# Side-chain replacements in a minibinder for small ubiquitin-related modifier

The starting design is a helical minibinder of 92 residues, and its modelled position on the target is uncertain. The target is small ubiquitin-related modifier (SUMO) from Lophotrochozoa. All structures and binding effects described here are computed, and none is measured.

Target sequence: MTDKETKDVKPNTDHVNLRVSNQDGSSVTFKIKKHASLKKLMNAYCAREGIDMNAVKFRFDGVPLNPEDTAADLNMEDDDTIDVFQNQTGGGLVEAC

Starting design: SFRELLERADRRFAAIVEILEEFSKDDDMTEFVMQMVAPIEAYARGKLSFRRALEKLREIVKEEIKEVKNERNRRKLERILRLVERLLAEEQ

Folding the sequences together gives this model.
């Protein structure tokens, strides 16, 4: 029929599909090699959303993600979710006078 | 999917998106495709101007050309670069 959206997904131990989900419940899925740094995934997400990477934090299972981490380092599996949170720029008060 | 990307993005990206779909069948090009799709989606979502999206695509392709080992992939990358540069020239 016309059911070819998710093409021929072969059992591929080299790649993982990761869902990146924000606080609003929106998500987007990225396919990446397990041993590739997550930096490219983080950059792609921010570029897609039009946000500055410094404005957000990424977490997996509550653990902060660093750009140098890989899916393999964190034992991520297919369809796992990375959570994105806005940085809280707490109201620093200018002390003065 | 690439079909959804084409429907939401400008028709001027069509030739580039078709080549990206070809690259998506190569597991070694997965990250490159991810990087290229993001600016196109940003444009489609109103987060980036057409020119800015093209400038990002040009940067990504130029970097990938430096690292490509496969001559067939190099030719496809050079084809994308020519398409991007032509579109940028038309925007001037």
């Amino acid at each position: 029929m016309t059911d070819k959206e998710t093409k021929d997904v072969k059992p591929n131990t080299d790649h993982v599909n990761l869902r990146v989900s924000n606080q609003d419940g929106s998500s987007v899925t990225f396919k990446i090699k397990k041993h590739a740094s997550l930096k490219k995934l983080m950059n792609a997400y921010c570029a897609r959303e039009g946000i500055d990477m410094n404005a957000v934090k990424f977490r997996f299972d509550g653990v902060p993600l660093n750009p140098e981490d890989t899916a393999a380092d964190l034992n991520m599996e297919d369809d796992d979710t990375i959570d994105v949170f806005q940085n809280q720029t707490g109201g620093g008060l200018v002390e003065a006078c | 999917s690439f079909r959804e990307l084409l429907e939401r993005a400008d028709r001027r990206f069509a030739a580039i998106v078709e080549i990206l779909e070809e690259f998506s069948k190569d597991d070694d090009m997965t990250e490159f495709v991810m990087q290229m799709v993001a600016p196109i989606e940003a444009y489609a979502r109103g987060k980036l101007s057409f020119r800015r999206a093209l400038e990002k695509l040009r940067e990504i392709v130029k970097e990938e050309i430096k690292e490509v080992k496969n001559e067939r992939n190099r030719r496809k990358l050079e084809r994308i670069l020519r398409l991007v540069e032509r579109l940028l020239a038309e925007e001037q």

Each mutant is made from, and compared with, the best design so far, called the reference.

1. Q: True or false: replacing binder threonine 30 with methionine weakens predicted binding. A: True, it becomes weaker. This replacement in helix 3 trades a small polar side chain for a longer, nonpolar one. Neither design can be placed reliably on the target, so contacts cannot explain the result. The starting design remains the reference.

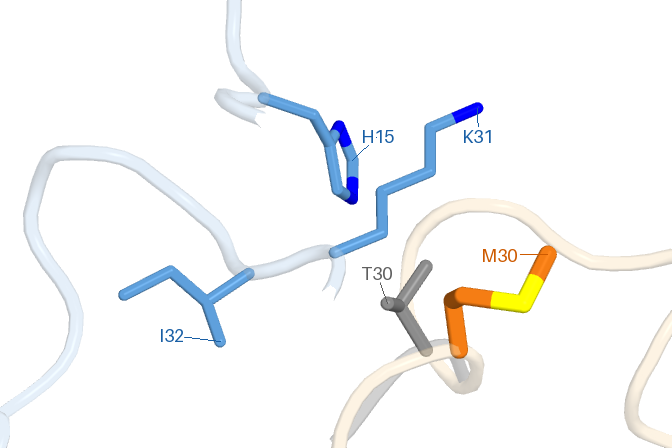
Threonine 30 to methionine, with the old side chain in gray, the new one in orange, and target His15, Lys31 and Ile32 in blue. Only one of the repeated predictions is pictured each time, with dashes for its possible hydrogen bonds; the text goes by what most predictions agree on, which may be fewer bonds.

2. Q: How would you characterise the predicted outcome of changing binder glutamate 31 to tryptophan? A: Impaired binding. Helix 3 loses a negative charge and gains a bulky aromatic ring. With both poses uncertain, there is no telling which change matters. Glu31 stays.

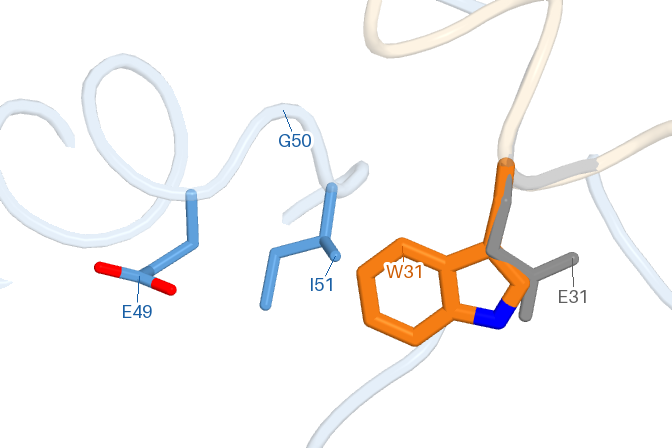
Glutamate 31 to tryptophan, with the old binder laid onto the new pose and target Glu49, Gly50 and Ile51 drawn.

3. Q: True or false: changing binder alanine 42 to valine would cost some predicted binding. A: True, binding is lost to a degree. Valine is bulkier than alanine and less suited to a helix, either of which could matter in helix 3, but there is still no dependable pose to check this against. The replacement is dropped.

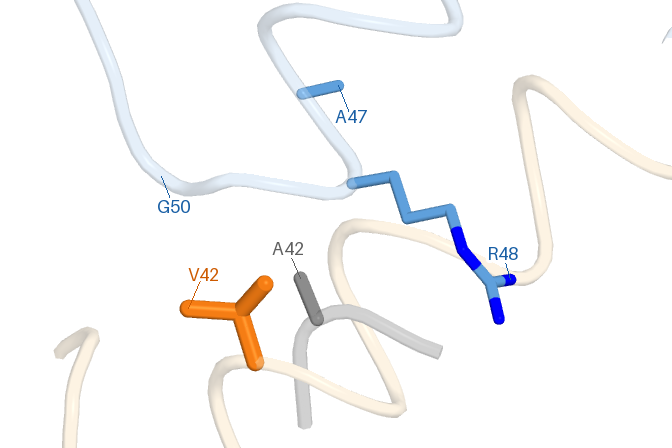
Alanine 42 to valine, shown with target Ala47, Arg48 and Gly50.

4. Q: True or false: relative to the reference, changing binder lysine 47 to arginine would favor binding. A: False; it is expected to disfavor binding. This loop position keeps its positive charge, now spread over a broader group. The placement remains unsettled and offers no explanation. Lys47 stays.

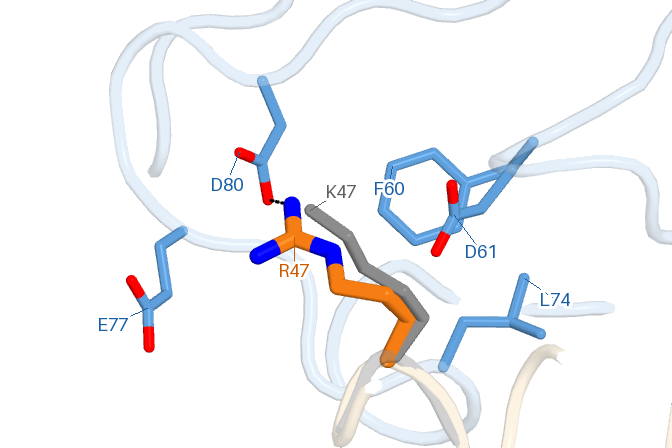
Lysine 47 to arginine, with the old binder laid onto the new pose and target Phe60, Asp61, Leu74, Glu77 and Asp80 drawn.

5. Q: Which tag fits the binder mutant proline 39 to alanine: better, worse or tie? A: Better, by a large predicted margin. The binder now takes a well-defined pose, although Ala39 only grazes target Ala47. Proline lacks the backbone hydrogen needed for regular helical bonding, so the gain probably comes from a better-formed helix 3 more than from that slight contact. This mutant becomes the reference.

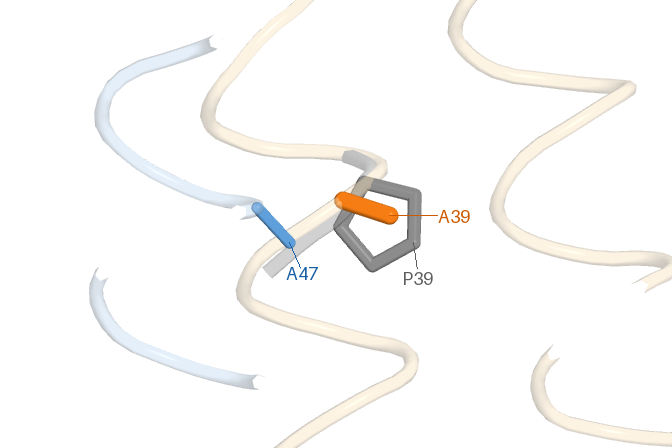
Proline 39 to alanine, shown with target Ala47.

6. Q: Is the binder mutant alanine 42 to glycine predicted to bind less or more avidly than the reference? A: Far more avidly. In helix 3, Ala42 rests against target Arg48, whereas Gly42 just skims target Ala47 and Arg48. Binder Ala38 also loses its contact with Arg48, so added packing does not explain the gain. Removing the methyl group may let the helix settle more comfortably against the target, which would fit the earlier setback with valine. Gly42 joins Ala39 in the reference.

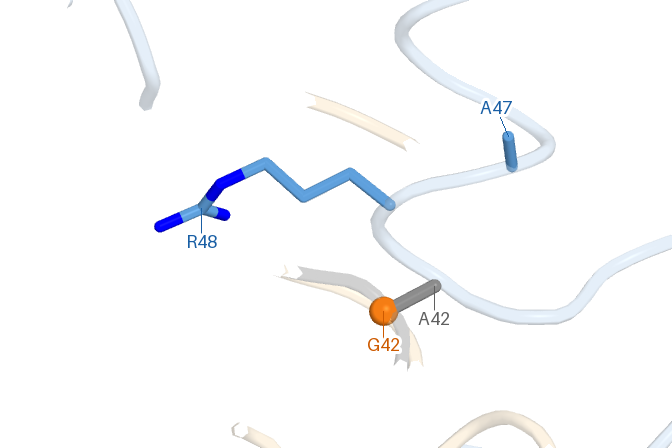
Alanine 42 to glycine, with the old binder laid onto the new pose and target Ala47 and Arg48 drawn.

7. Q: True or false: changing binder alanine 39 to tryptophan makes a weaker binder. A: True, it is predicted to be much weaker. Trp39 presses on target Ala47, which alanine hardly reaches, and binder Glu41 gains packing against target Arg48. However, the salt bridge from binder Glu67 to target Lys40 disappears. The large ring may wedge helix 3 into a less favorable position, so more local contact need not mean a better interface. Ala39 stays.

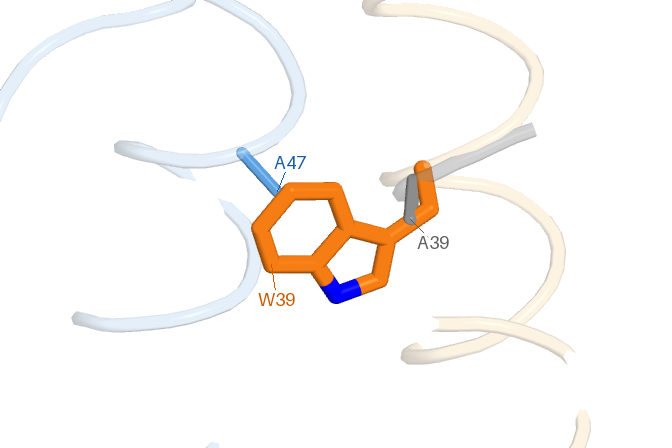
Alanine 39 to tryptophan, shown with target Ala47.

8. Q: What is the computed binding outcome of changing binder glutamate 67 to methionine? A: Impaired binding. Glu67, in helix 4, forms a salt bridge with target Lys40, while methionine makes only glancing contact with it. The likely cost is the loss of a negative charge near that lysine. The reference keeps Glu67.

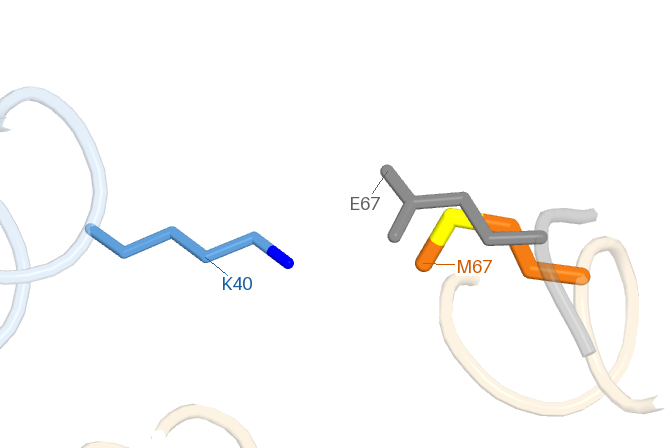
Glutamate 67 to methionine, shown with target Lys40.

9. Q: True or false: changing binder glutamate 67 to aspartate would cost some binding. A: False; predicted binding is roughly retained. The shorter Asp67 gives up the salt bridge to target Lys40 and has no persistent contact with the target. Set beside the methionine result, this suggests that a nearby negative charge matters more than the direct bridge. With no clear gain, the reference is unchanged.

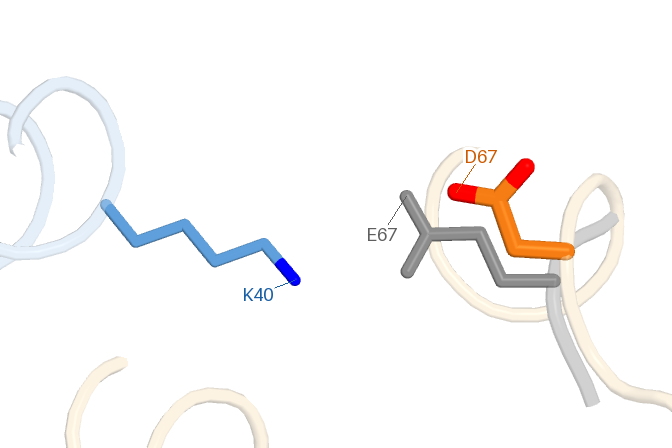
Glutamate 67 to aspartate, shown with target Lys40.

10. Q: True or false: relative to the reference, changing binder threonine 30 to arginine and lysine 56 to isoleucine would favor binding. A: True, according to the prediction. In helix 3, Thr30 touches and hydrogen-bonds to target His15. Arg30 loses that bond but lies along target His15, Lys31 and Ile32, despite the like charge on Lys31. Binder Asp27 gains a hydrogen bond to His15, and binder Gln35 gains packing against target Asn43. Position 56, in helix 4, only brushes target Ala47 before and after. The contacts point toward arginine's longer reach, but neither replacement is tested alone, so neither can take the credit. Both enter the reference.

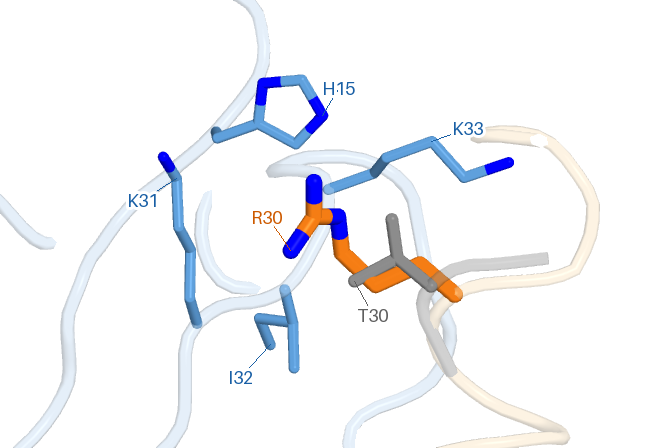
Threonine 30 to arginine, shown with target His15, Lys31, Ile32 and Lys33.

11. Q: Is the binder mutant glutamate 31 to glutamine better, worse or a tie? A: Worse in predicted binding. Glu31 nestles among target Ile32, Lys33, Ala36 and Lys40 and hydrogen-bonds to the backbone of Lys33. Gln31 keeps only the packing with Ile32 and Lys40, and binder Arg30 loses its contact with Ile32. Since the two side chains are similar in size, the carboxylate is probably what suits this lysine-flanked site. Glu31 stays.

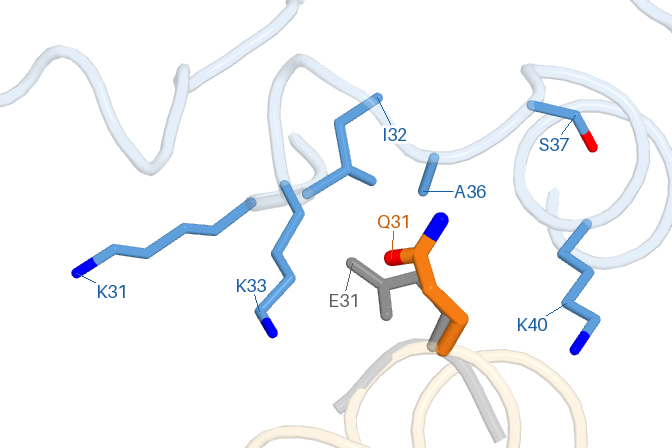
Glutamate 31 to glutamine, shown with target Lys31, Ile32, Lys33, Ala36, Ser37 and Lys40.

12. Q: With binder glutamate 31 changed to aspartate and arginine 45 to glutamine, is the mutant expected to bind less or more avidly? A: Far less avidly. Asp31 scarcely reaches the target residues that surround Glu31. Farther along helix 3, Arg45 forms a salt bridge with target Glu49 and, despite their like charges, lies against target Arg48 and hydrogen-bonds to its backbone. Gln45 keeps only a faint touch on Arg48. Binder Lys47 gains a salt bridge to Glu49, but binder Arg30, Met34 and Gln35 lose packing with target Ile32, Leu41 and Asn43, respectively. Both ends of the helix appear to loosen, though the cost cannot be divided between the replacements. Neither is kept.

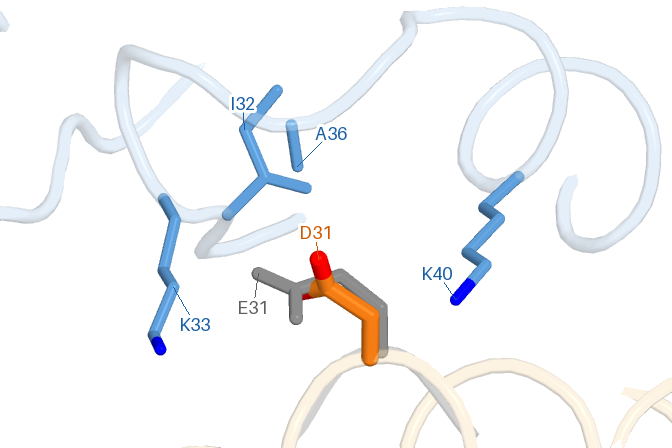
Glutamate 31 to aspartate, shown with target Ile32, Lys33, Ala36 and Lys40.

13. Q: True or false: changing binder glutamate 31 to proline and alanine 39 to lysine weakens binding. A: True, predicted binding becomes far weaker. The reference has Glu31 bonded to the backbone of target Lys33 and Ala39 just touching target Ala47, but the mutant has no reliable pose. Proline removes the carboxylate and may distort helix 3, while lysine adds bulk and charge. Either or both could be responsible, and both are dropped.

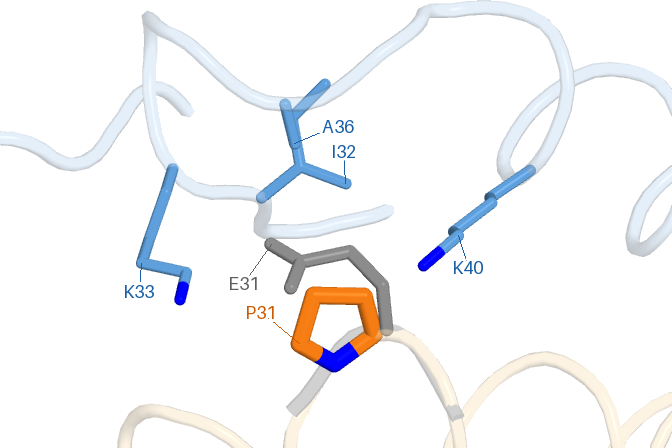
Glutamate 31 to proline, with the mutant laid onto the reference pose and target Ile32, Lys33, Ala36 and Lys40 drawn.

14. Q: How would you describe the modelled outcome of changing binder glycine 42 to aspartate? A: Greatly impaired binding. Gly42 sits lightly against target Ala47 and Arg48, and with aspartate the binder's placement becomes uncertain. An acid might seem a natural partner for Arg48, but the results with valine, alanine and aspartate all suggest that there is little room for a side chain here. Gly42 stays.

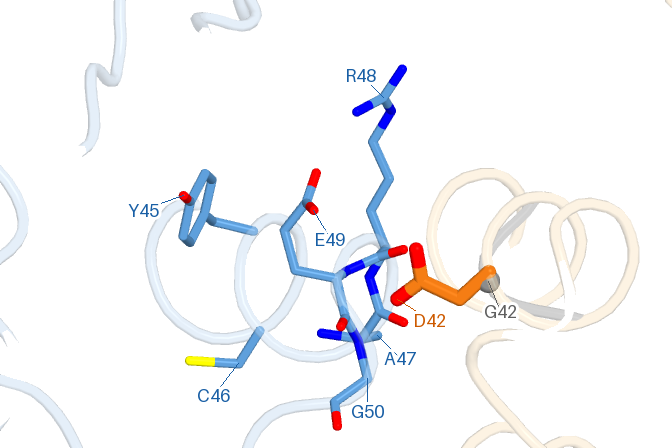
Glycine 42 to aspartate, with the mutant laid onto the reference pose and target Tyr45 through Gly50 drawn.

15. Q: True or false: changing binder glutamine 35 to histidine would sacrifice some binding. A: False; computed binding stays about the same. Gln35, in helix 3, contacts target Lys40 and Asn43 and hydrogen-bonds to Asn43. His35 lies against target Asn43 and Ala44 without that bond. Binder Met34 loses contact with Ala44, while binder Arg30 no longer holds its charge close to target Lys31. These gains and losses may cancel. The reference keeps Gln35.

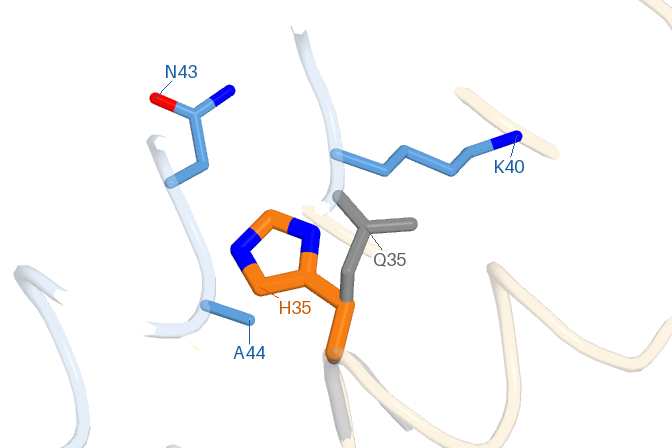
Glutamine 35 to histidine, shown with target Lys40, Asn43 and Ala44.

16. Q: True or false: relative to the reference, changing binder alanine 38 to isoleucine would favor binding. A: False; it is predicted to disfavor binding strongly. Ala38, in helix 3, sits against target Ala44, whereas the mutant cannot be positioned with confidence. Facing alanines allow helices to approach closely, and a branched isoleucine plausibly holds them apart. Ala38 stays.

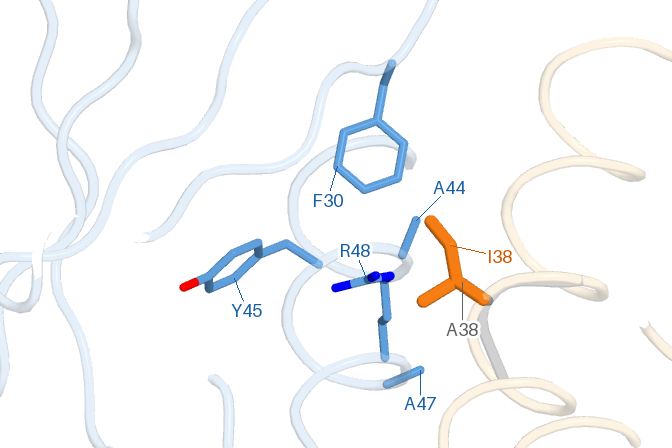
Alanine 38 to isoleucine, with the mutant laid onto the reference pose and target Phe30, Ala44, Tyr45, Ala47 and Arg48 drawn.

17. Q: Better, worse or tie: how does changing binder alanine 39 to asparagine and arginine 45 to asparagine fare? A: Far worse in the prediction. The reference's light contact from Ala39 to target Ala47, and its bonds from Arg45 to target Arg48 and Glu49, give way to an uncertain pose. Asparagine is a poor helix former and lacks arginine's reach and charge, so either replacement could do harm. Neither is carried forward.

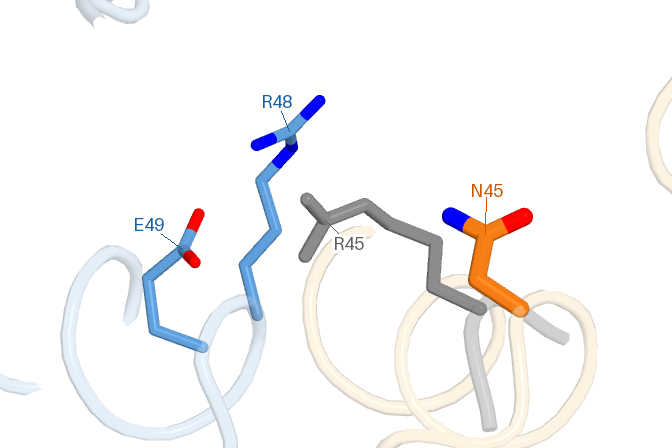
Arginine 45 to asparagine, with the mutant laid onto the reference pose and target Arg48 and Glu49 drawn.

18. Q: Does the binder mutant valine 61 to threonine bind less or more avidly than the reference? A: About equally avidly, as modelled. Neither side chain, in helix 4, makes lasting contact with the target, and their similar shapes may explain the tolerance. Binder Met34 loses its contact with target Leu41 at no evident cost. Val61 stays.

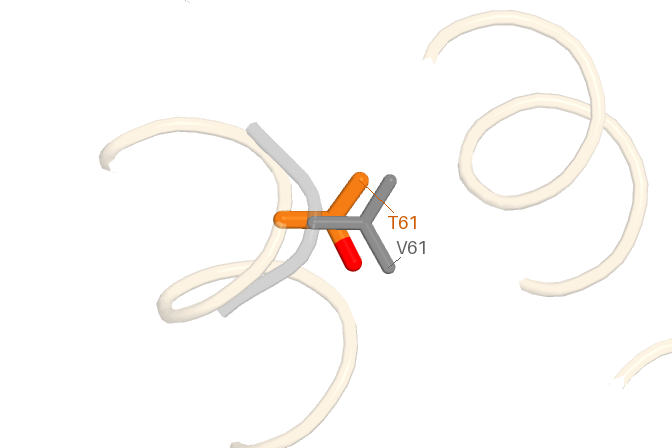
Valine 61 to threonine, with no target residue near enough to draw.

The best design overall is mutant 10, which carries proline 39 to alanine, alanine 42 to glycine, threonine 30 to arginine and lysine 56 to isoleucine. It is predicted to bind far better than the starting design, with a confidently modelled interface.

Final design: SFRELLERADRRFAAIVEILEEFSKDDDMREFVMQMVAAIEGYARGKLSFRRALEILREIVKEEIKEVKNERNRRKLERILRLVERLLAEEQ

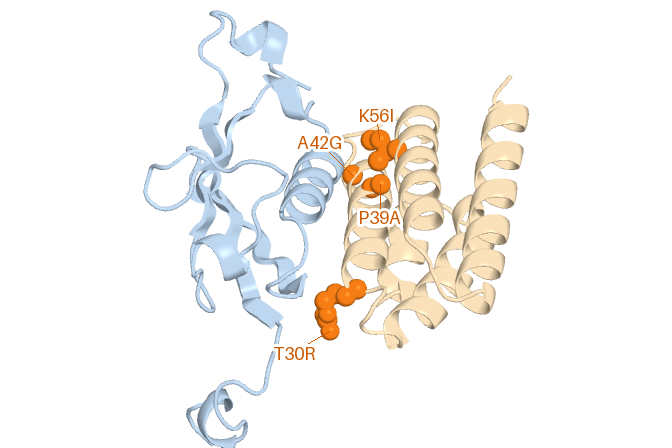
The final complex, with the target in pale blue, the binder in pale orange and the side chains that differ from the start as orange spheres.

The predictions favor a binder whose helix 3 lies close against the target helix bearing Ala44, Ala47 and Arg48, with small residues in the middle: Ala38, Ala39 and Gly42. The large gains come from removing the proline at binder position 39 and the side chain at 42. Nearby, binder Met34 supplies nonpolar contact with target Phe30, Ile32, Lys40, Leu41 and Ala44, although it is never itself replaced.

Around this center, the predictions favor long, charged side chains. Binder Glu31 appears to need both its charge and its length to engage the site around target Lys33. Binder Arg30 covers target His15, Lys31 and Ile32, and binder Arg45 holds target Arg48 and Glu49, though the evidence for both arginines comes from paired replacements. Binder Asp28 and Glu41 form salt bridges with target Lys33 and Arg48, respectively, and binder Glu64 and Glu67 with target Lys40. Either acid serves at binder position 67, and histidine at 35 and threonine at 61 are tolerated. What the predictions disfavor is proline within helix 3, added bulk at binder positions 38, 39 or 42, and loss of the negative charge at 31 or 67.